# Sequence changes in a nanobody against a bacterial HTH HARE-type domain-containing protein

The target was a bacterial HTH HARE-type domain-containing protein, or possibly one domain of it.

Target sequence: MYAKTEAAYLILKDYKKPLHVREIIRIALANGMFETKGKTPELSLSASIYSENKLRTQKGESLRFCRIGKETWGLIEWGLEPIKPKVSKWVRRG

Starting nanobody binder, numbered sequentially along the chain: QVQLQESGGGLVQPGGSLRLSCAASGTTISNRYMGWYRQAPGKERELVASISEGDNKWYAESVEGRFTISRDNVKNTLYLQMNSLKPEDTAMYYCRDGKSRSWGQGTQVTVSS

Backbone model:
Amino acid sequence: MYAKTEAAYLILKDYKKPLHVREIIRIALANGMFETKGKTPELSLSASIYSENKLRTQKGESLRFCRIGKETWGLIEWGLEPIKPKVSKWVRRG
Amino acid sequence: QVQLQESGGGLVQPGGSLRLSCAASGTTISNRYMGWYRQAPGKERELVASISEGDNKWYAESVEGRFTISRDNVKNTLYLQMNSLKPEDTAMYYCRDGKSRSWGQGTQVTVSS
């Protein structure tokens, strides 16, 4: 089967538009690309994407995913990444 | 060099319509990702509509059902038809070519009662 981020990448590349994480999960499950046994598959997928981005940043590698909106992801290769603020507020993490 | 010029903004009443144009020069806009963004005062620039090389269209939830993105390959122009406009749609609107990552200078849309 596929790692969650590989499934997300392939789905986004095939659909050619931003998708909400719930849609990515629906498509991935319908195509047997991965299984979800958890109670928070949307959070799990989002966490996997953030982890990949963090790891690639640490390695100096190009990112694949950009956040387009609320729980909505697209591919950086499309050239449509939103402009991020230069100064952002720290977000509390529990 | 790639140049993008937005036009068609203006002052309109709530419920009104506007059609934005983005004329491209220095490249053709067929077969590439293009997008419309907007930026309201004090907010981040956000993608509101996109069109893929194969004409797959996407809309932000806040505008879905009211806005339509399209392009005319003969005129080399990207469009955003905006219907049922709301005060919340007030912003500077920009087009972007995904391949060159170029921006236009923007066109102001103001929806005021």

All structures and binding outcomes were predicted by computer, and none was measured.

## 1. W58M

The starting design served as the first template. W58M replaced binder Trp58 in CDR2, which lay against target Pro18 and Ile68. The predicted verdict was a greatly impaired binder. No reliable binding pose emerged, suggesting that flexible methionine could not replace the broad ring on this nonpolar patch.

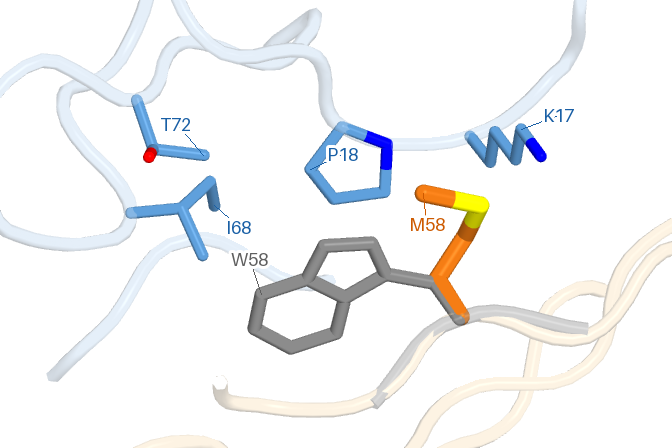
W58M on the template's pose near target Pro18 and Ile68, with the old side chain gray, the new one orange and target residues blue. The close-ups each come from a single predicted structure, whose polar contacts are dashed; the description keeps to bonds found in a majority of the models.

## 2. G98V

Binder Gly98 in CDR3 only grazed target Trp78, Gly79 and Leu80. Introducing G98V sharply decreased predicted affinity. The variant could not be placed with confidence, perhaps because valine crowded the target or restricted the shape of CDR3.

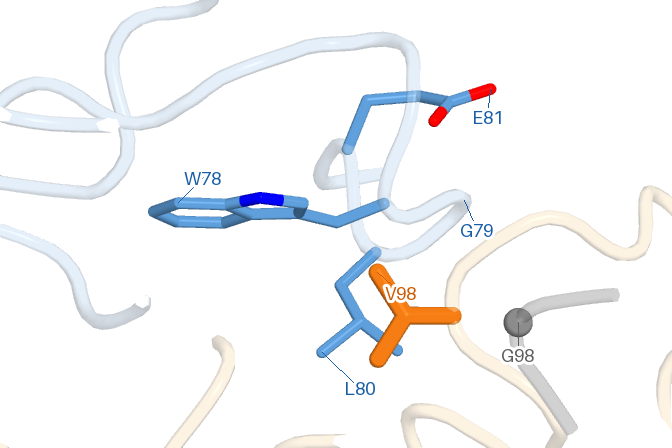
G98V on the template's pose, beside target Trp78, Gly79 and Leu80.

## 3. S52R

Binder Ser52 in CDR2 rested against target Lys16. S52R made modelled binding much weaker. No dependable complex was found, and a long, positive side chain was probably a poor neighbour for the lysine.

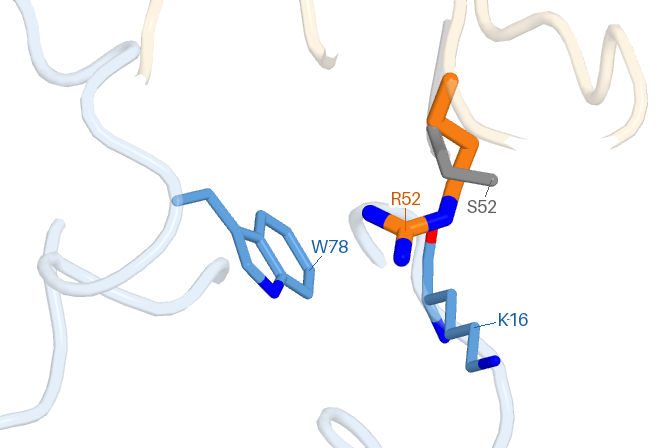
S52R with target Lys16 and Trp78.

## 4. R96L

Binder Arg96 in CDR3 formed a salt bridge with target Glu81 and a hydrogen bond to the backbone of target Gly79. Once R96L was introduced, the nanobody became a far weaker predicted binder. Its placement was uncertain, plausibly because leucine could supply neither polar interaction.

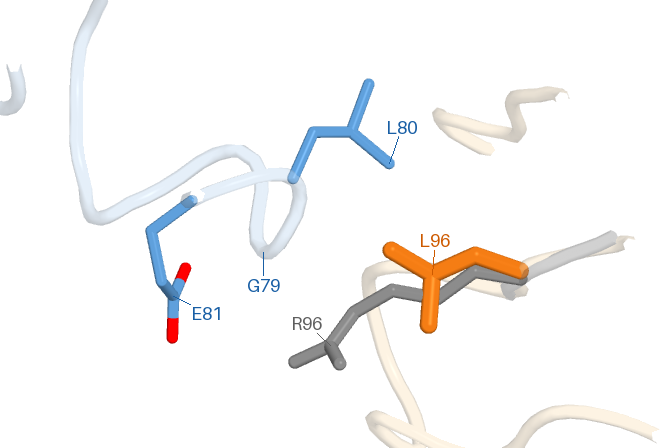
R96L on the template's pose, near target Gly79 and Glu81.

## 5. R101K

R101K altered binder Arg101 in CDR3, which hydrogen-bonded to the target's Ile76 backbone, lay against its Gly79 and Glu81, and formed a salt bridge with the latter. The computed verdict was a severely impaired binder. No convincing pose remained although the charge was kept, implying that arginine's reach and hydrogen-bonding geometry mattered.

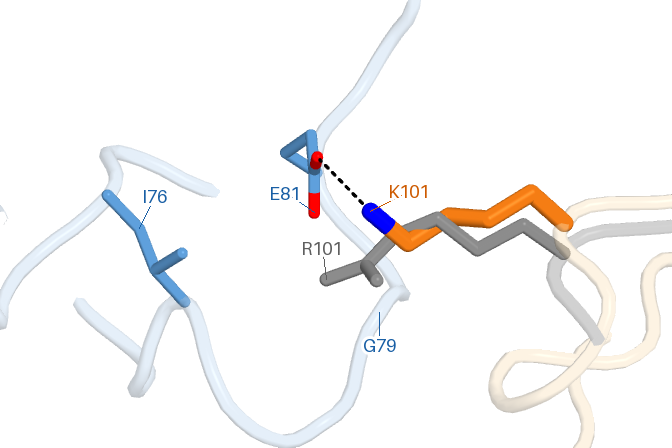
R101K with target Ile76, Gly79 and Glu81.

## 6. R96Y

R96Y put an aromatic ring in place of binder Arg96, the partner of target Gly79 and Glu81. Introducing it greatly decreased expected affinity. The binding mode was unresolved, and tyrosine's hydroxyl was apparently no substitute for a positive charge facing the glutamate.

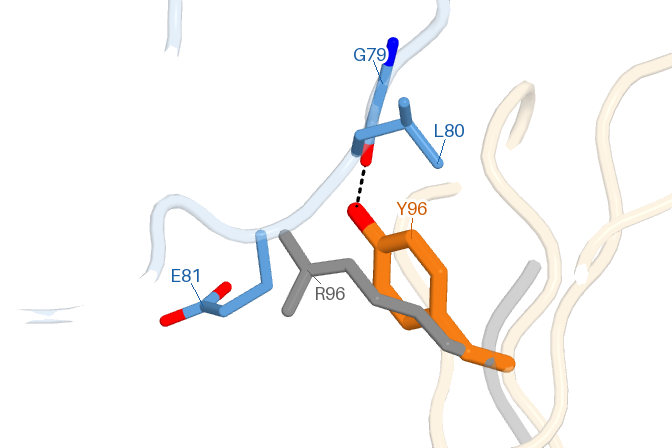
R96Y with target Gly79, Leu80 and Glu81.

## 7. R32K+G54D

Neither binder Arg32 in CDR1 nor binder Gly54 in CDR2 touched the target consistently. R32K+G54D made predicted binding stronger, and this variant became the template. Binder Asp54 lay against target Lys16 and formed a salt bridge with it, while binder Lys32 made no lasting contact. The new charge pair was the likely reason, although neither change was tested alone.

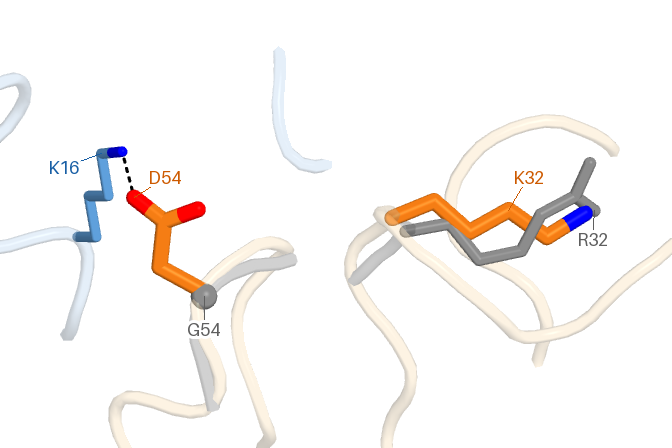
R32K+G54D with target Lys16.

## 8. G35D+R96N

Binder Gly35 in CDR1 brushed target Leu80, while binder Arg96 hydrogen-bonded to the target backbone at Gly79 and Glu81 and paired with the latter's charge. With G35D+R96N introduced, the nanobody became a much weaker modelled binder. No trustworthy pose was obtained. Losing the salt bridge, burying an acid beside leucine, or both could have been responsible.

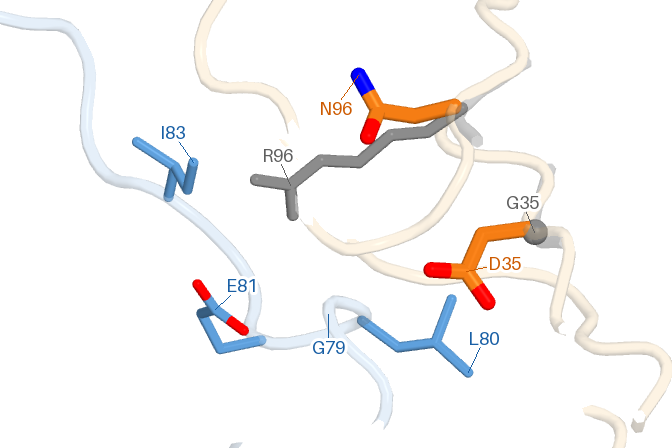
G35D+R96N on the template's pose, near target Gly79, Leu80 and Glu81.

## 9. S52Y+R96A

S52Y+R96A replaced binder Ser52, which touched target Lys16, and binder Arg96, which held target Gly79 and Glu81. The predicted verdict was a heavily impaired binder.

The pose shifted, with binder Tyr52 contacting target Lys16, Lys17, Pro18, Trp78 and Leu80, and binder Ala96 making no regular contact. Binder Tyr37 and Leu47 gained hydrogen bonds to the target backbone at Glu81 and Pro82, respectively, but binder Tyr33 lost its hold on target Lys16, Trp78 and Leu80. The new contacts apparently did not compensate for those lost.

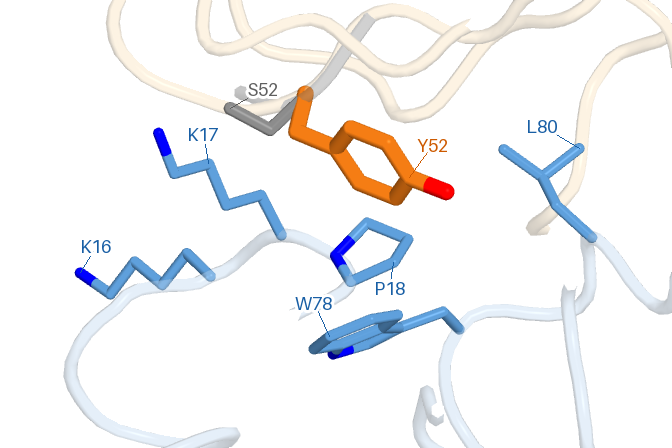
S52Y near target Lys16, Pro18 and Trp78, with the template laid onto the variant's pose.

## 10. N56V+S100T

Binder Asn56 in CDR2 touched target Lys16 and hydrogen-bonded to the target's Tyr15 backbone, whereas binder Ser100 in CDR3 had no persistent contact. Introducing N56V+S100T increased predicted affinity, and both changes entered the template.

Binder Val56 packed against target Lys16 and Lys17, binder Trp58 also reached that Lys17, and binder Thr100 remained unengaged. The bond to target Tyr15 disappeared, as did a salt bridge from binder Glu53 to target Lys16 and the bond from binder Arg96 to the target's Glu81 backbone. Nonpolar packing along the lysines may have outweighed these losses, but valine's contribution was not isolated.

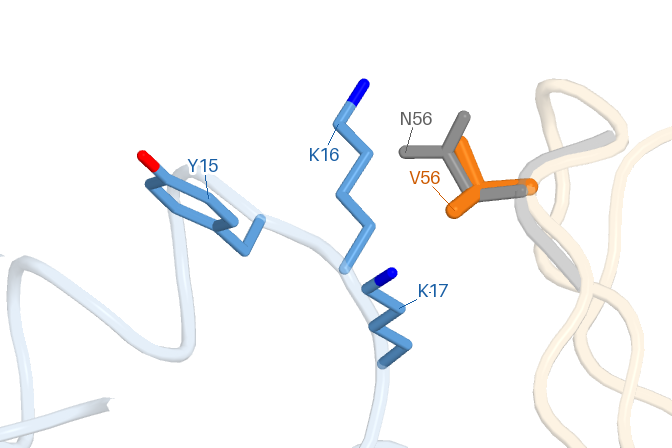
N56V with target Tyr15, Lys16 and Lys17.

## 11. S52Q+R101E

In this template, binder Ser52 lightly touched target Lys16, and binder Arg101 formed a salt bridge with target Glu81. S52Q+R101E made computed binding far weaker. No clear pose resulted. Repulsion between the new glutamate and target Glu81 was a plausible cause, though glutamine's bulk may have contributed.

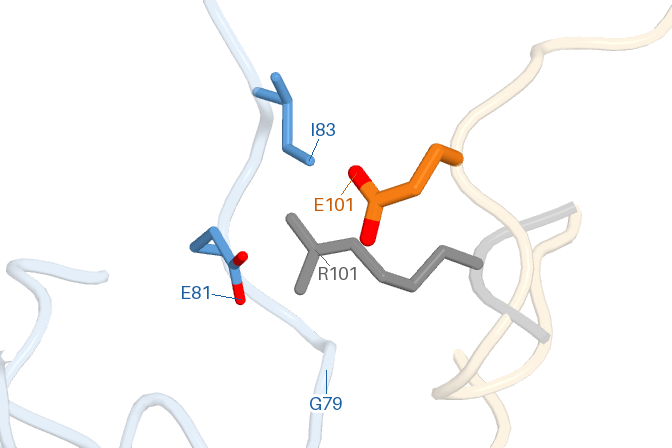
R101E on the template's pose, near target Gly79, Glu81 and Ile83.

## 12. Y33W

Binder Tyr33 in CDR1 sat against target Lys16, Trp78 and Leu80 and hydrogen-bonded to that Trp78. Once Y33W was introduced, the nanobody became a tighter predicted binder and the new template. Binder Trp33 kept the same packing partners without the hydrogen bond. In the framework, binder Trp103 gained contact with target Ile83, while binder Tyr37 lost contact with target Pro82. The larger ring probably covered its mostly nonpolar patch better.

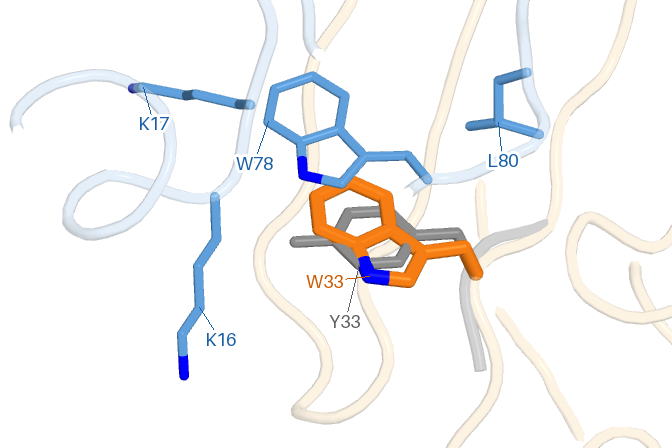
Y33W with target Lys16, Trp78 and Leu80.

## 13. E53D

E53D shortened binder Glu53 in CDR2, which by then had no stable target contact. The predicted verdict was a roughly equivalent binder, so the template was retained. Binder Asp53 formed a salt bridge with target Lys16, and binder Ser52 settled against the same lysine. Another acid may have added little because binder Asp54 already paired with that charge.

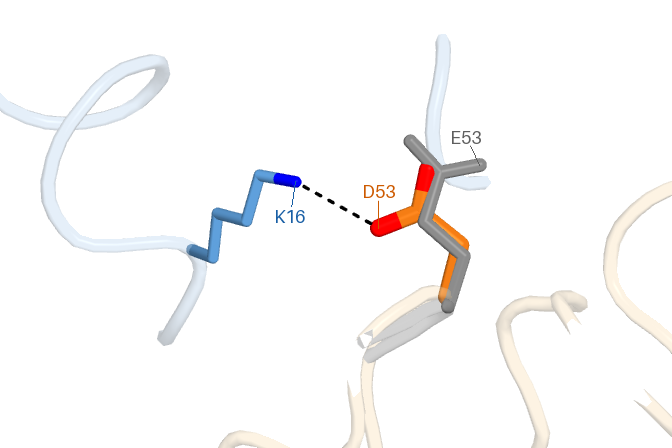
E53D with target Lys16.

## 14. S30K

Binder Ser30 in CDR1 had no regular partner on the target. Introducing S30K left predicted affinity essentially unchanged, and the change was not kept. Binder Tyr37 regained contact with target Pro82, but the new lysine found no partner, which probably explained the indifference.

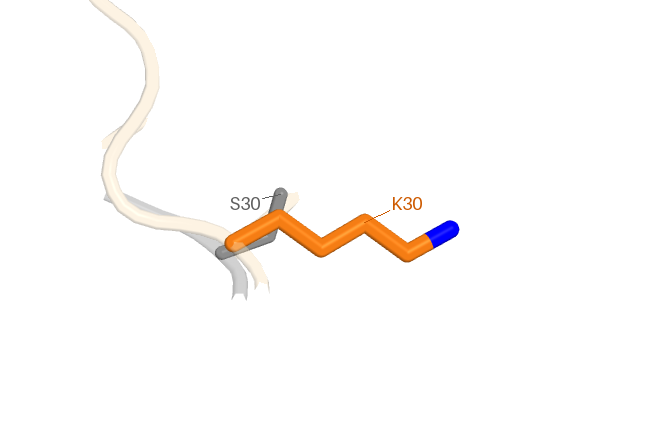
S30K, with no target residue near enough to be drawn.

## 15. D55G

Binder Asp55 in CDR2 made no sustained target contact. D55G made no appreciable difference to modelled binding, and the template stood. The glycine was likewise unengaged. Binder Trp58 gained a hydrogen bond to the target's Pro18 backbone and binder Tyr37 touched target Pro82, while binder Trp103 lost target Ile83. These adjustments may have offset one another.

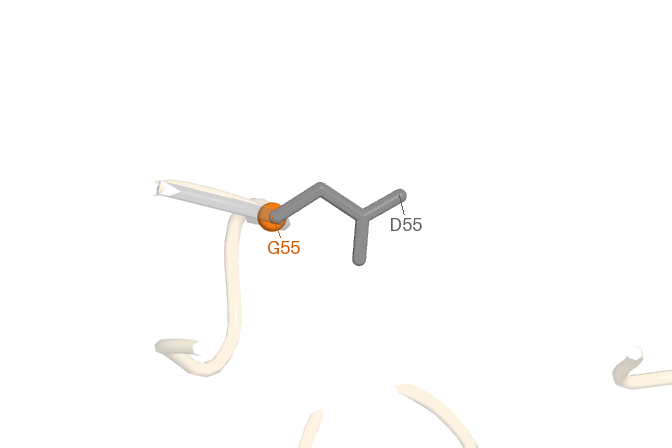
D55G, with no target residue within drawing range.

## 16. S50R+W58Y

In CDR2, binder Ser50 skimmed target Pro18 and Leu80, and binder Trp58 covered target Lys17, Pro18 and Ile68. Once S50R+W58Y was introduced, the nanobody was predicted to bind far more weakly. It had no well-defined pose. Crowding by arginine and reduced coverage by the smaller ring were both possible explanations.

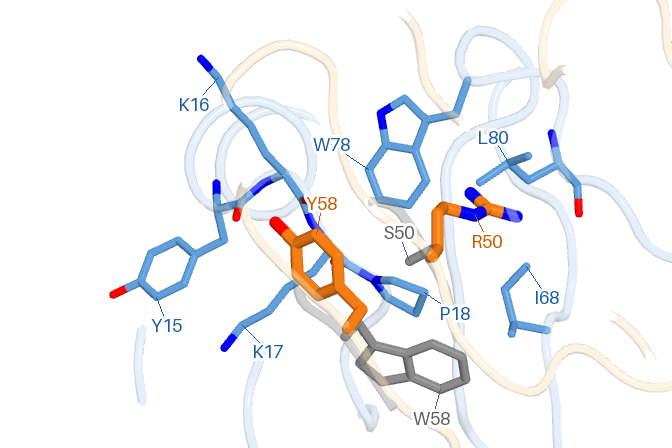
S50R+W58Y on the template's pose, near target Lys17, Pro18, Ile68 and Leu80.

## 17. W33R+S52E

W33R+S52E replaced binder Trp33, which lay against target Lys16, Trp78 and Leu80, and binder Ser52, which just reached that lysine. The computed verdict was a greatly impaired binder. No credible complex emerged. Arginine probably sacrificed aromatic packing and repelled target Lys16, although the glutamate's effect could not be separated.

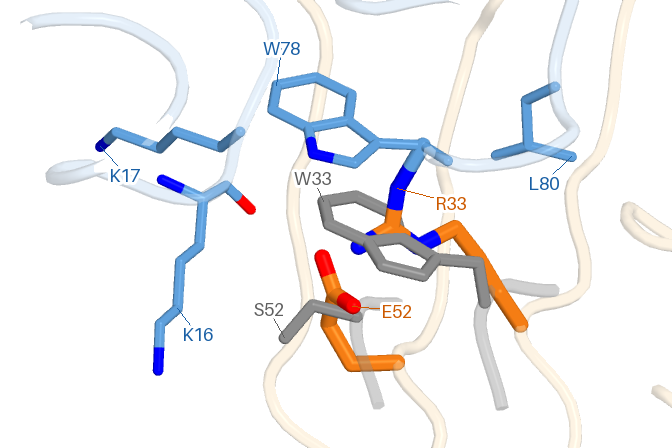
W33R+S52E on the template's pose, near target Lys16, Trp78 and Leu80.

## Final design and target preferences

The best design was variant 12, which carried R32K+Y33W+G54D+N56V+S100T. It had a confidently modelled interface and was predicted to bind far better than the starting nanobody.

Final sequence: QVQLQESGGGLVQPGGSLRLSCAASGTTISNKWMGWYRQAPGKERELVASISEDDVKWYAESVEGRFTISRDNVKNTLYLQMNSLKPEDTAMYYCRDGKTRSWGQGTQVTVSS

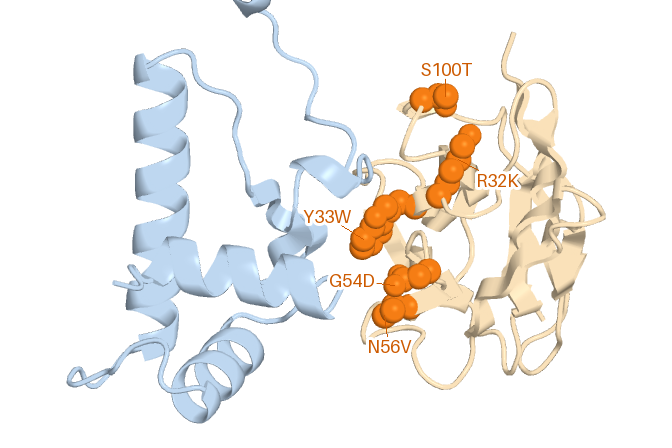
The final complex, with the target pale blue, the binder pale orange and side chains that differ from the start as orange spheres.

The predictions favored a binder that gripped the target loops at Lys16–Pro18 and Gly79–Ile83. Arginine was preferred at binder positions 96 and 101, where it paired with target Glu81 and hydrogen-bonded to the nearby backbone. Tryptophan suited binder position 33, against target Lys16, Trp78 and Leu80, and position 58, against target Lys17, Pro18 and Ile68. An acid at binder position 54 and a small nonpolar side chain at 56 appeared to complement the charge and hydrocarbon stem of target Lys16, though each arrived with another change. Binder framework residues Tyr37, Arg45, Leu47 and Trp103, which were never varied, completed the interface around target Ile68, Leu80 and Ile83.

The predictions disfavored replacing either CDR3 arginine, even with lysine at 101, shrinking binder Trp58, or adding bulk at binder Ser52 or Gly98. Charged side chains at binder positions 33, 35 and 50 also fared poorly, but were seen only in paired changes. The changes tried at binder positions 30, 53 and 55 offered no predicted benefit.